# Nanobody design against the phosphocarrier protein HPr

Target, HPr from Bacillota: MTQRTVTIKTSLDARQAAYFVQTASKFNSEIQVSVEDKKINAKSIMGTIALNMKEGQTATIFADGADEALAVEELAAVLC

Starting nanobody, numbered sequentially along the chain: QVQLQESGGGLVQAGGSLRLSCAASGNTSGIEVTGWYRQAPGKEREFVAGILVNGVTDYADSVKGRFTISRDNAKNTVYLQMNSLKPEDTAVYYCAVLASSGRGYSLEFSYWGQGTQVTVSS

The two are predicted to dock like this:
Amino acid sequence: MTQRTVTIKTSLDARQAAYFVQTASKFNSEIQVSVEDKKINAKSIMGTIALNMKEGQTATIFADGADEALAVEELAAVLC
Amino acid sequence: QVQLQESGGGLVQAGGSLRLSCAASGNTSGIEVTGWYRQAPGKEREFVAGILVNGVTDYADSVKGRFTISRDNAKNTVYLQMNSLKPEDTAVYYCAVLASSGRGYSLEFSYWGQGTQVTVSS
Repeated sequence: MTQRTVTIKTSLDARQAAYFVQTASKFNSEIQVSVEDKKINAKSIMGTIALNMKEGQTATIFADGADEALAVEELAAVLC
Repeated sequence: QVQLQESGGGLVQAGGSLRLSCAASGNTSGIEVTGWYRQAPGKEREFVAGILVNGVTDYADSVKGRFTISRDNAKNTVYLQMNSLKPEDTAVYYCAVLASSGRGYSLEFSYWGQGTQVTVSS
């Protein structure tokens, strides 16, 4: 299990939210994202929409699996 | 703008199946997510299933294994195959889309259909 905390650089619009979920779905790891006490499955379309990630918020990405390090790296890059 | 038309609802016995359709028309090029929601009388609207333009799918826990969302790109139509239906699946089912024409800080479904009634009798 690994985690990484980032500051969100740009509020997610519909395209970027879809891209985030698509990116997360490429990995075999279980992946969660936490923002302001909400923690959701990063592979969930509805969960990601519900986070409503905004510029300046702090997000923590959690991954647990064989590809966990690459997963946190790539998802952090989508957010920052 | 985008117009959404649901079809395929109806009355079915418990254990039966229905396939809902959501046909999209208008300026559909910006659609990123299509979702199905449902609302039973006296309850809040709840998420059922969603599909990204690239084929990634998501389901509410209550329907996983029973419902399948799919997309026919040639027809601009998203389907919801509902198997093993239960009386608690009774609701008006709404199709909705999340489109990229939007604001950089808000993620709200941009367009909604009128809904189609699904009634599952015991």

All structures and effects on binding described here were predicted by a model, not measured in a laboratory.

## The CDR3 loop

Round 1 swapped L to P at position 107 of the nanobody, which was predicted to be damaging. Leucine had rested against HPr's D13 and I49, whereas the proline variant could not be placed reliably. Proline shortens the side chain and restricts the backbone, and either could have mattered.

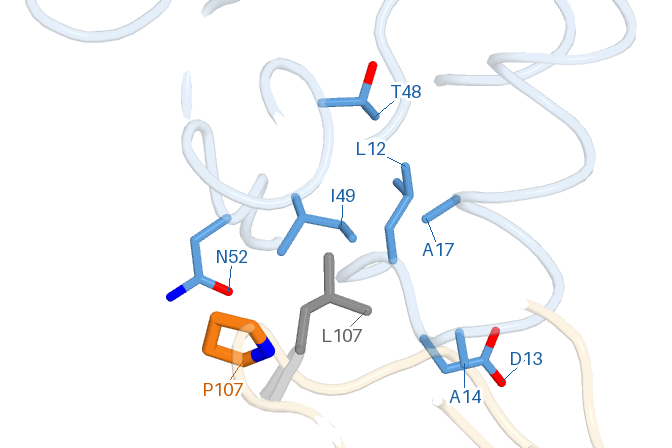
L to P at 107 overlaid on the earlier pose near HPr's D13 and I49, with the old side chain gray, the new one orange and the target's residues blue. Each close-up shows one of several predicted models, with close polar atoms joined by dashes; the text counts only contacts that most of the models share.

Round 2, Y to S at position 105, gave a poorer predicted binder. The tyrosine had touched HPr's S11, and with serine the docking became uncertain. Keeping a hydroxyl apparently did not make up for losing the ring.

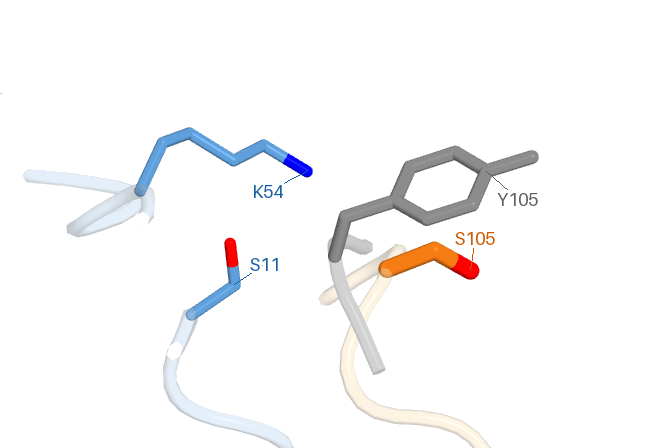
Y to S at 105, with HPr's S11 and K54.

In round 3, G to F at position 104 came out behind in the prediction. Glycine had only grazed HPr's D13, and the variant had no dependable binding mode. The loop may have needed glycine's flexibility or small size.

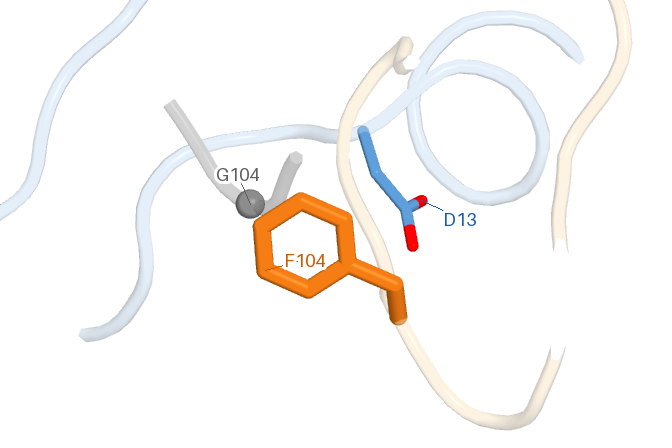
G to F at 104 overlaid on the earlier pose, beside HPr's D13.

## CDR2 and CDR3 along the target's helices

Round 4 swapped N to L at position 54 in CDR2. This was predicted to be advantageous, and the variant became the working design. Both residues lay against Q22 on an HPr helix, so no new partner explained the gain. Leucine may have suited the methylene groups of that glutamine better than a polar amide did.

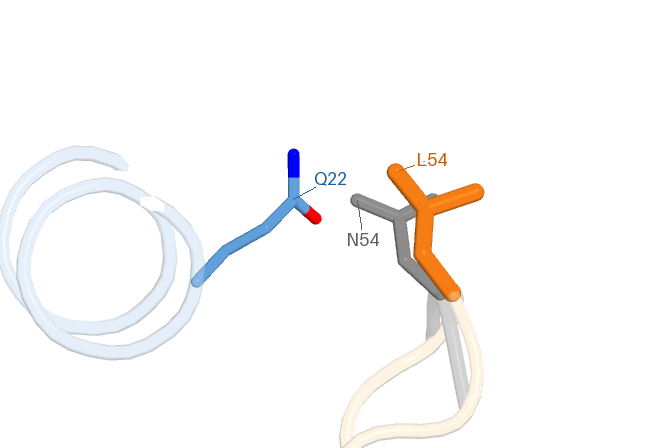
N to L at 54, with HPr's Q22.

With L to W at position 52, round 5 produced a design far less likely to bind, by the model. Leucine had sat among HPr's A18, V21, Q22 and I45, probably too tight a space for an indole ring. No trustworthy complex emerged.

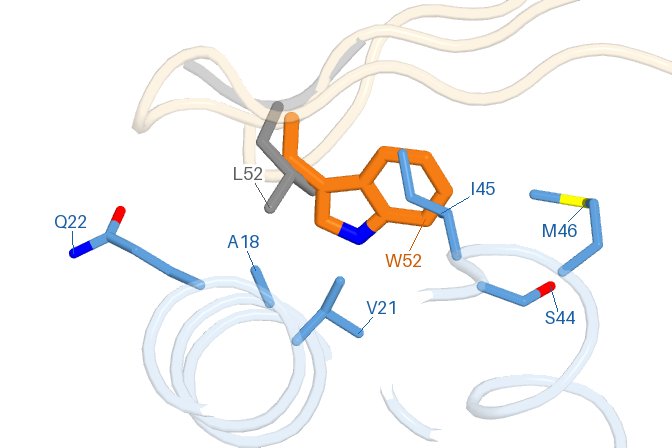
L to W at 52 overlaid on the earlier pose, among HPr's A18, V21, Q22 and I45.

Round 6, T to I at position 57, was predicted to be damaging. Threonine had hardly reached HPr's I45, yet the variant's placement was uncertain. The contacts did not explain this.

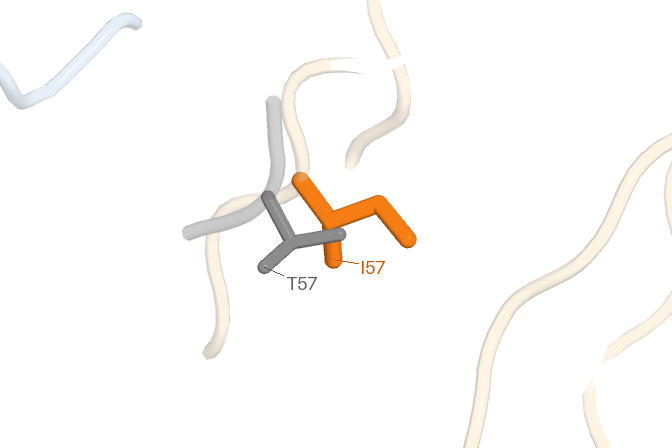
T to I at 57, with no target residue close enough to draw.

In round 7, L to A at position 107 in CDR3 made a poorer predicted binder. In the working design, leucine covered HPr's D13, A14 and I49, and the model could not settle on a position for the alanine variant. Like proline, alanine presumably left too much of that patch uncovered.

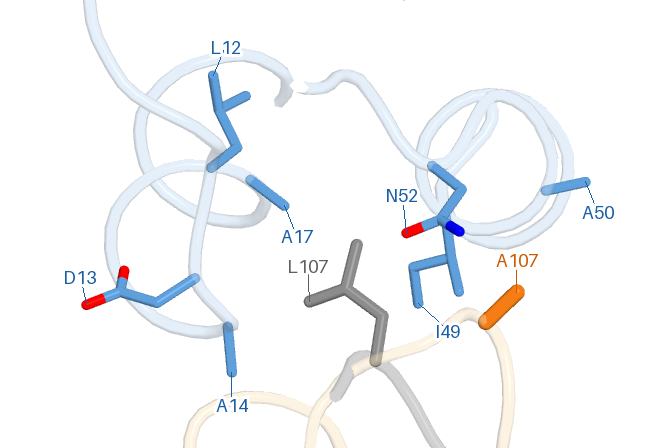
L to A at 107, with HPr's D13, A14 and I49.

Round 8 swapped L to T at position 52 and came out far ahead in the prediction, becoming the working design. Leucine had touched HPr's A18, V21, Q22 and I45. Threonine kept Q22 and I45 and formed a hydrogen bond to Q22, as did the backbone of the nanobody's L54. Together with the tryptophan result, this suggested that a small polar side chain let CDR2 settle against the helix.

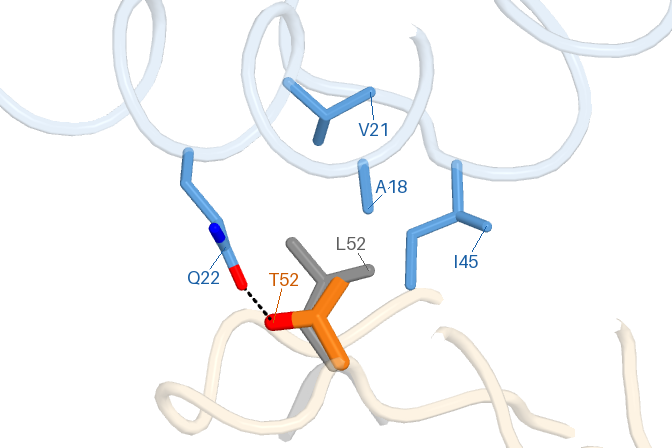
L to T at 52, with HPr's A18, V21, Q22 and I45.

## CDR1 and the other loops

Round 9, E to Y at position 32 in CDR1, gave a better predicted binder and was carried forward. Both residues lay against HPr's A14 and R15. Glutamate's salt bridge to R15 in the starting design was already absent by then, and a flat ring may have covered the alanine and arginine better. Elsewhere, the nanobody's T52, V56 and S100 picked up HPr's A18, V21 and D13 respectively, while its V33 left I45.

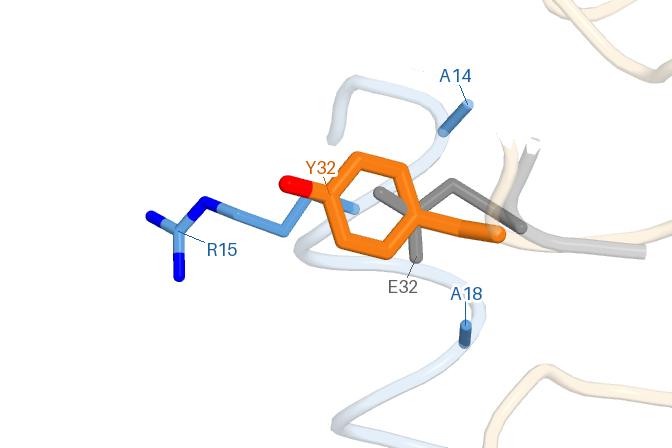
E to Y at 32, with HPr's A14, R15 and A18.

Round 10 repeated L to P at position 107 on the new working design, and it was predicted to be severely damaging. Leucine had covered HPr's D13, A14 and I49 and made a backbone hydrogen bond to N52. Proline only skimmed that surface and lost the bond, perhaps because it has no backbone NH. The nanobody's G104 also lost its backbone hydrogen bond to HPr's K54.

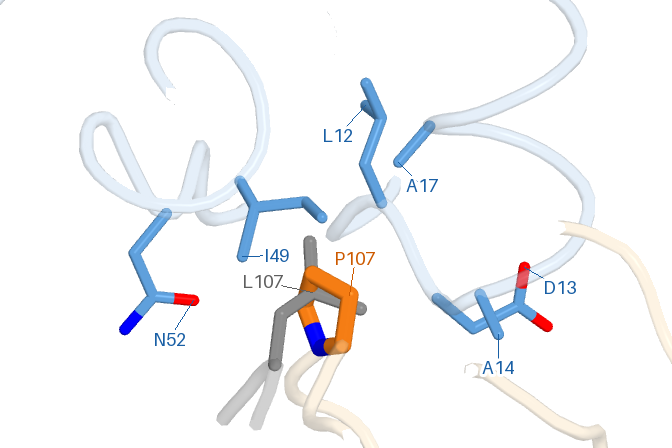
L to P at 107, with HPr's D13, A14, I49 and N52.

In round 11, V to Y at position 56 in CDR2 came out far behind in the prediction. Valine had touched HPr's V21, Q22 and S25. Tyrosine gave up Q22, reached K43 and I45, and hydrogen bonded to the K43 backbone. However, the nanobody's D58 lost its hydrogen bonds to HPr's S44 and the M46 backbone, so the ring probably disturbed a more valuable anchor than it supplied.

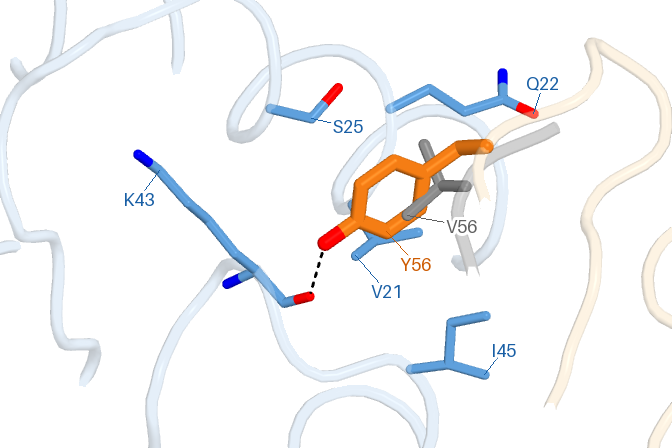
V to Y at 56, with HPr's V21, Q22, S25, K43 and I45.

Round 12 swapped Y to W at position 32, leaving the design less likely to bind, by the model. Tryptophan met the same A14 and R15 on HPr, but the contacts gained elsewhere in round 9 disappeared. A single ring may simply have fitted better than either glutamate or an indole.

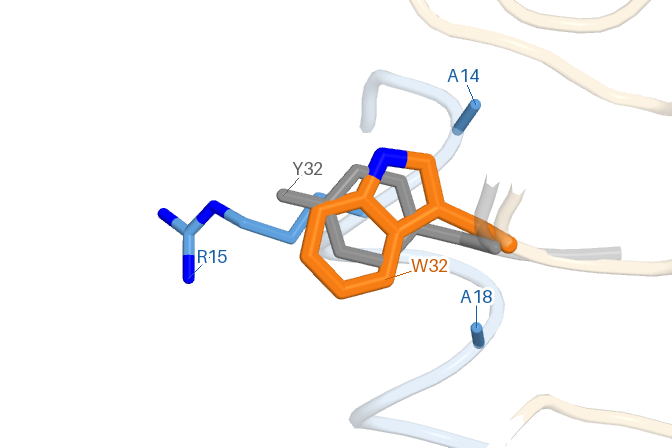
Y to W at 32, with HPr's A14, R15 and A18.

G to S at position 30, in round 13, was predicted to be tolerated, with no real change, and was not kept. Neither residue made lasting contact with HPr. The contacts lost in round 12 vanished here too, so their loss alone was unlikely to explain the tryptophan result.

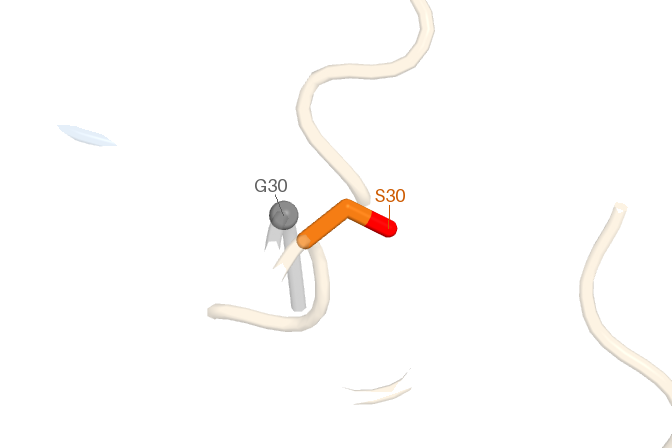
G to S at 30, with no target residue close enough to draw.

Round 14, V to A at position 33, yielded a much poorer predicted binder. Valine had rested on HPr's A18, and the variant could not be docked with confidence. Removing its branches may have left a gap over the helix or loosened CDR1.

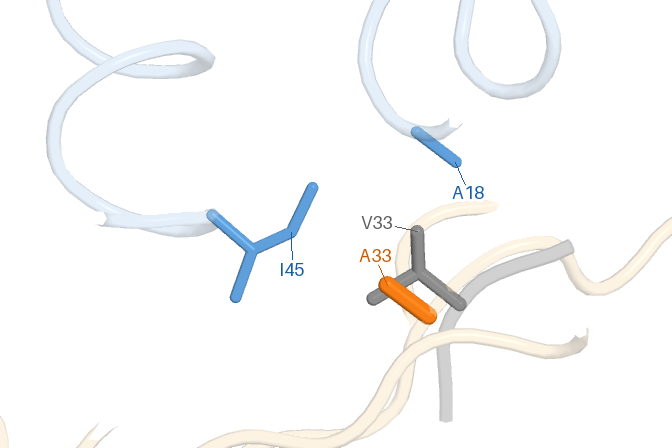
V to A at 33, with HPr's A18 and I45.

In round 15, I to Y at position 51 in CDR2 was predicted to be strongly damaging. Both residues only brushed HPr's I45, but the nanobody's T52 lost contact with Q22, and the hydrogen bonds from both T52 and L54 to that glutamine disappeared. The ring likely acted indirectly, by reshaping the loop.

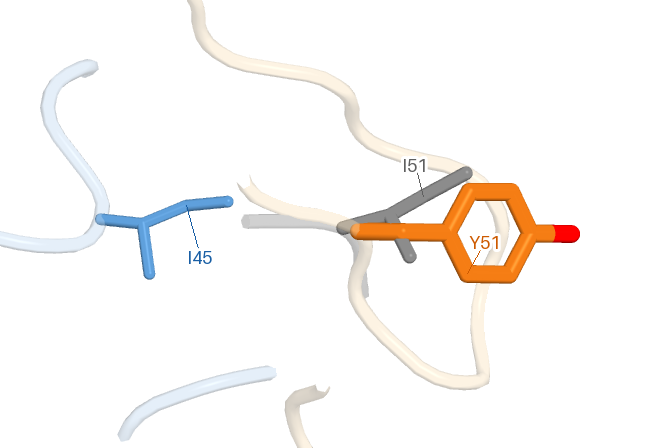
I to Y at 51, with HPr's I45.

## The hydrophobic contacts of CDR3 and CDR2

Round 16 swapped L to F at position 107, and the variant fell far behind in the prediction. Leucine's contacts with HPr's D13, A14 and I49 and its backbone bond to N52 gave way to an uncertain complex. Since smaller residues had also fared poorly, the site seemed to need leucine's size and shape.

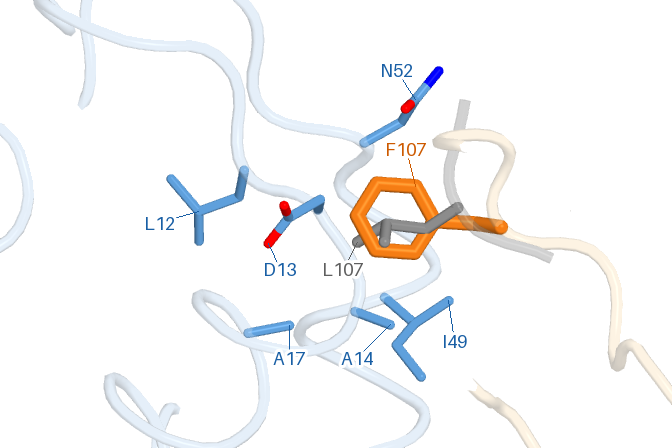
L to F at 107, with HPr's D13, A14, I49 and N52.

After L to E at position 98 in round 17, the design was much less likely to bind, by the model. Leucine had lain against HPr's A14 and I49, and no reliable arrangement was found with glutamate. Burying a charge against those nonpolar side chains was probably costly.

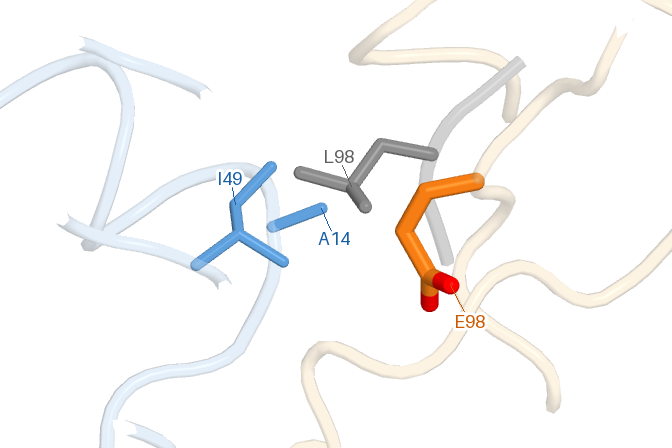
L to E at 98, with HPr's A14 and I49.

Round 18, L to F at position 54, came out about level in the prediction and was not kept. Leucine had touched only HPr's Q22, while phenylalanine also reached A18 and Y19. The hydrogen bonds to Q22 from this position's backbone and from the nanobody's T52 were lost, plausibly offsetting the wider hydrophobic coverage.

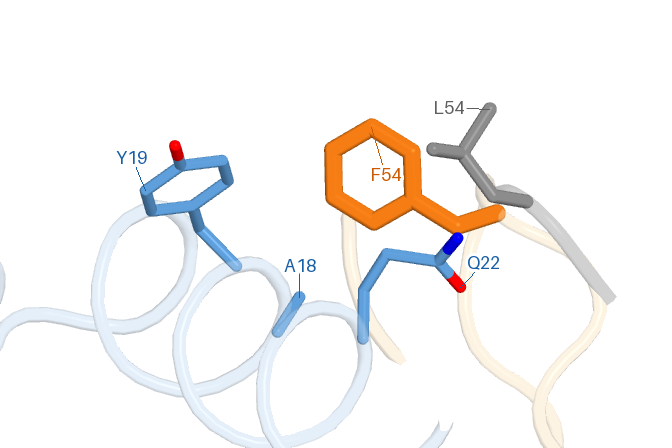
L to F at 54, with HPr's A18, Y19 and Q22.

## The interface as a whole

The best design combined N to L at position 54, L to T at position 52 and E to Y at position 32. It was a far better predicted binder than the start, with a confidently modelled interface.

Its sequence: QVQLQESGGGLVQAGGSLRLSCAASGNTSGIYVTGWYRQAPGKEREFVAGITVLGVTDYADSVKGRFTISRDNAKNTVYLQMNSLKPEDTAVYYCAVLASSGRGYSLEFSYWGQGTQVTVSS

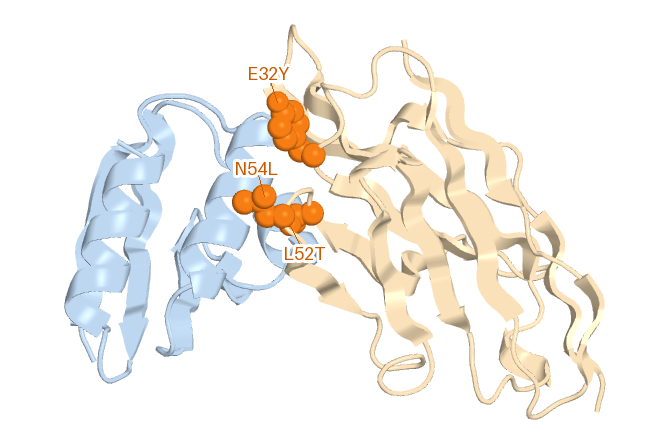
The whole final complex, with HPr pale blue, the nanobody pale orange and side chains that differ from the start as orange spheres.

Against HPr's A14 and I49, the predictions favored leucines at nanobody positions 98 and 107. Along the helix running through HPr's R15, A18 and Q22, they favored tyrosine at 32, valine at 33 and 56, a small hydrogen-bonding threonine at 52, and leucine or phenylalanine at 54.

The nanobody's D58 anchored CDR2 to HPr's S44 and the I45 and M46 backbone, while its F47 and F109 covered M46, though none of these was varied. Backbone hydrogen bonds from the nanobody's G104, Y105 and L107 tied CDR3 to HPr's K54 and N52.

The predictions argued against large rings at 51, 52, 56, 104 and 107, tryptophan at 32, isoleucine at 57, a negative charge at 98, and smaller side chains at 33, 105 and 107. Overall, they favored snug hydrophobic contacts that left the hydrogen bonds to HPr's Q22 and S44 intact.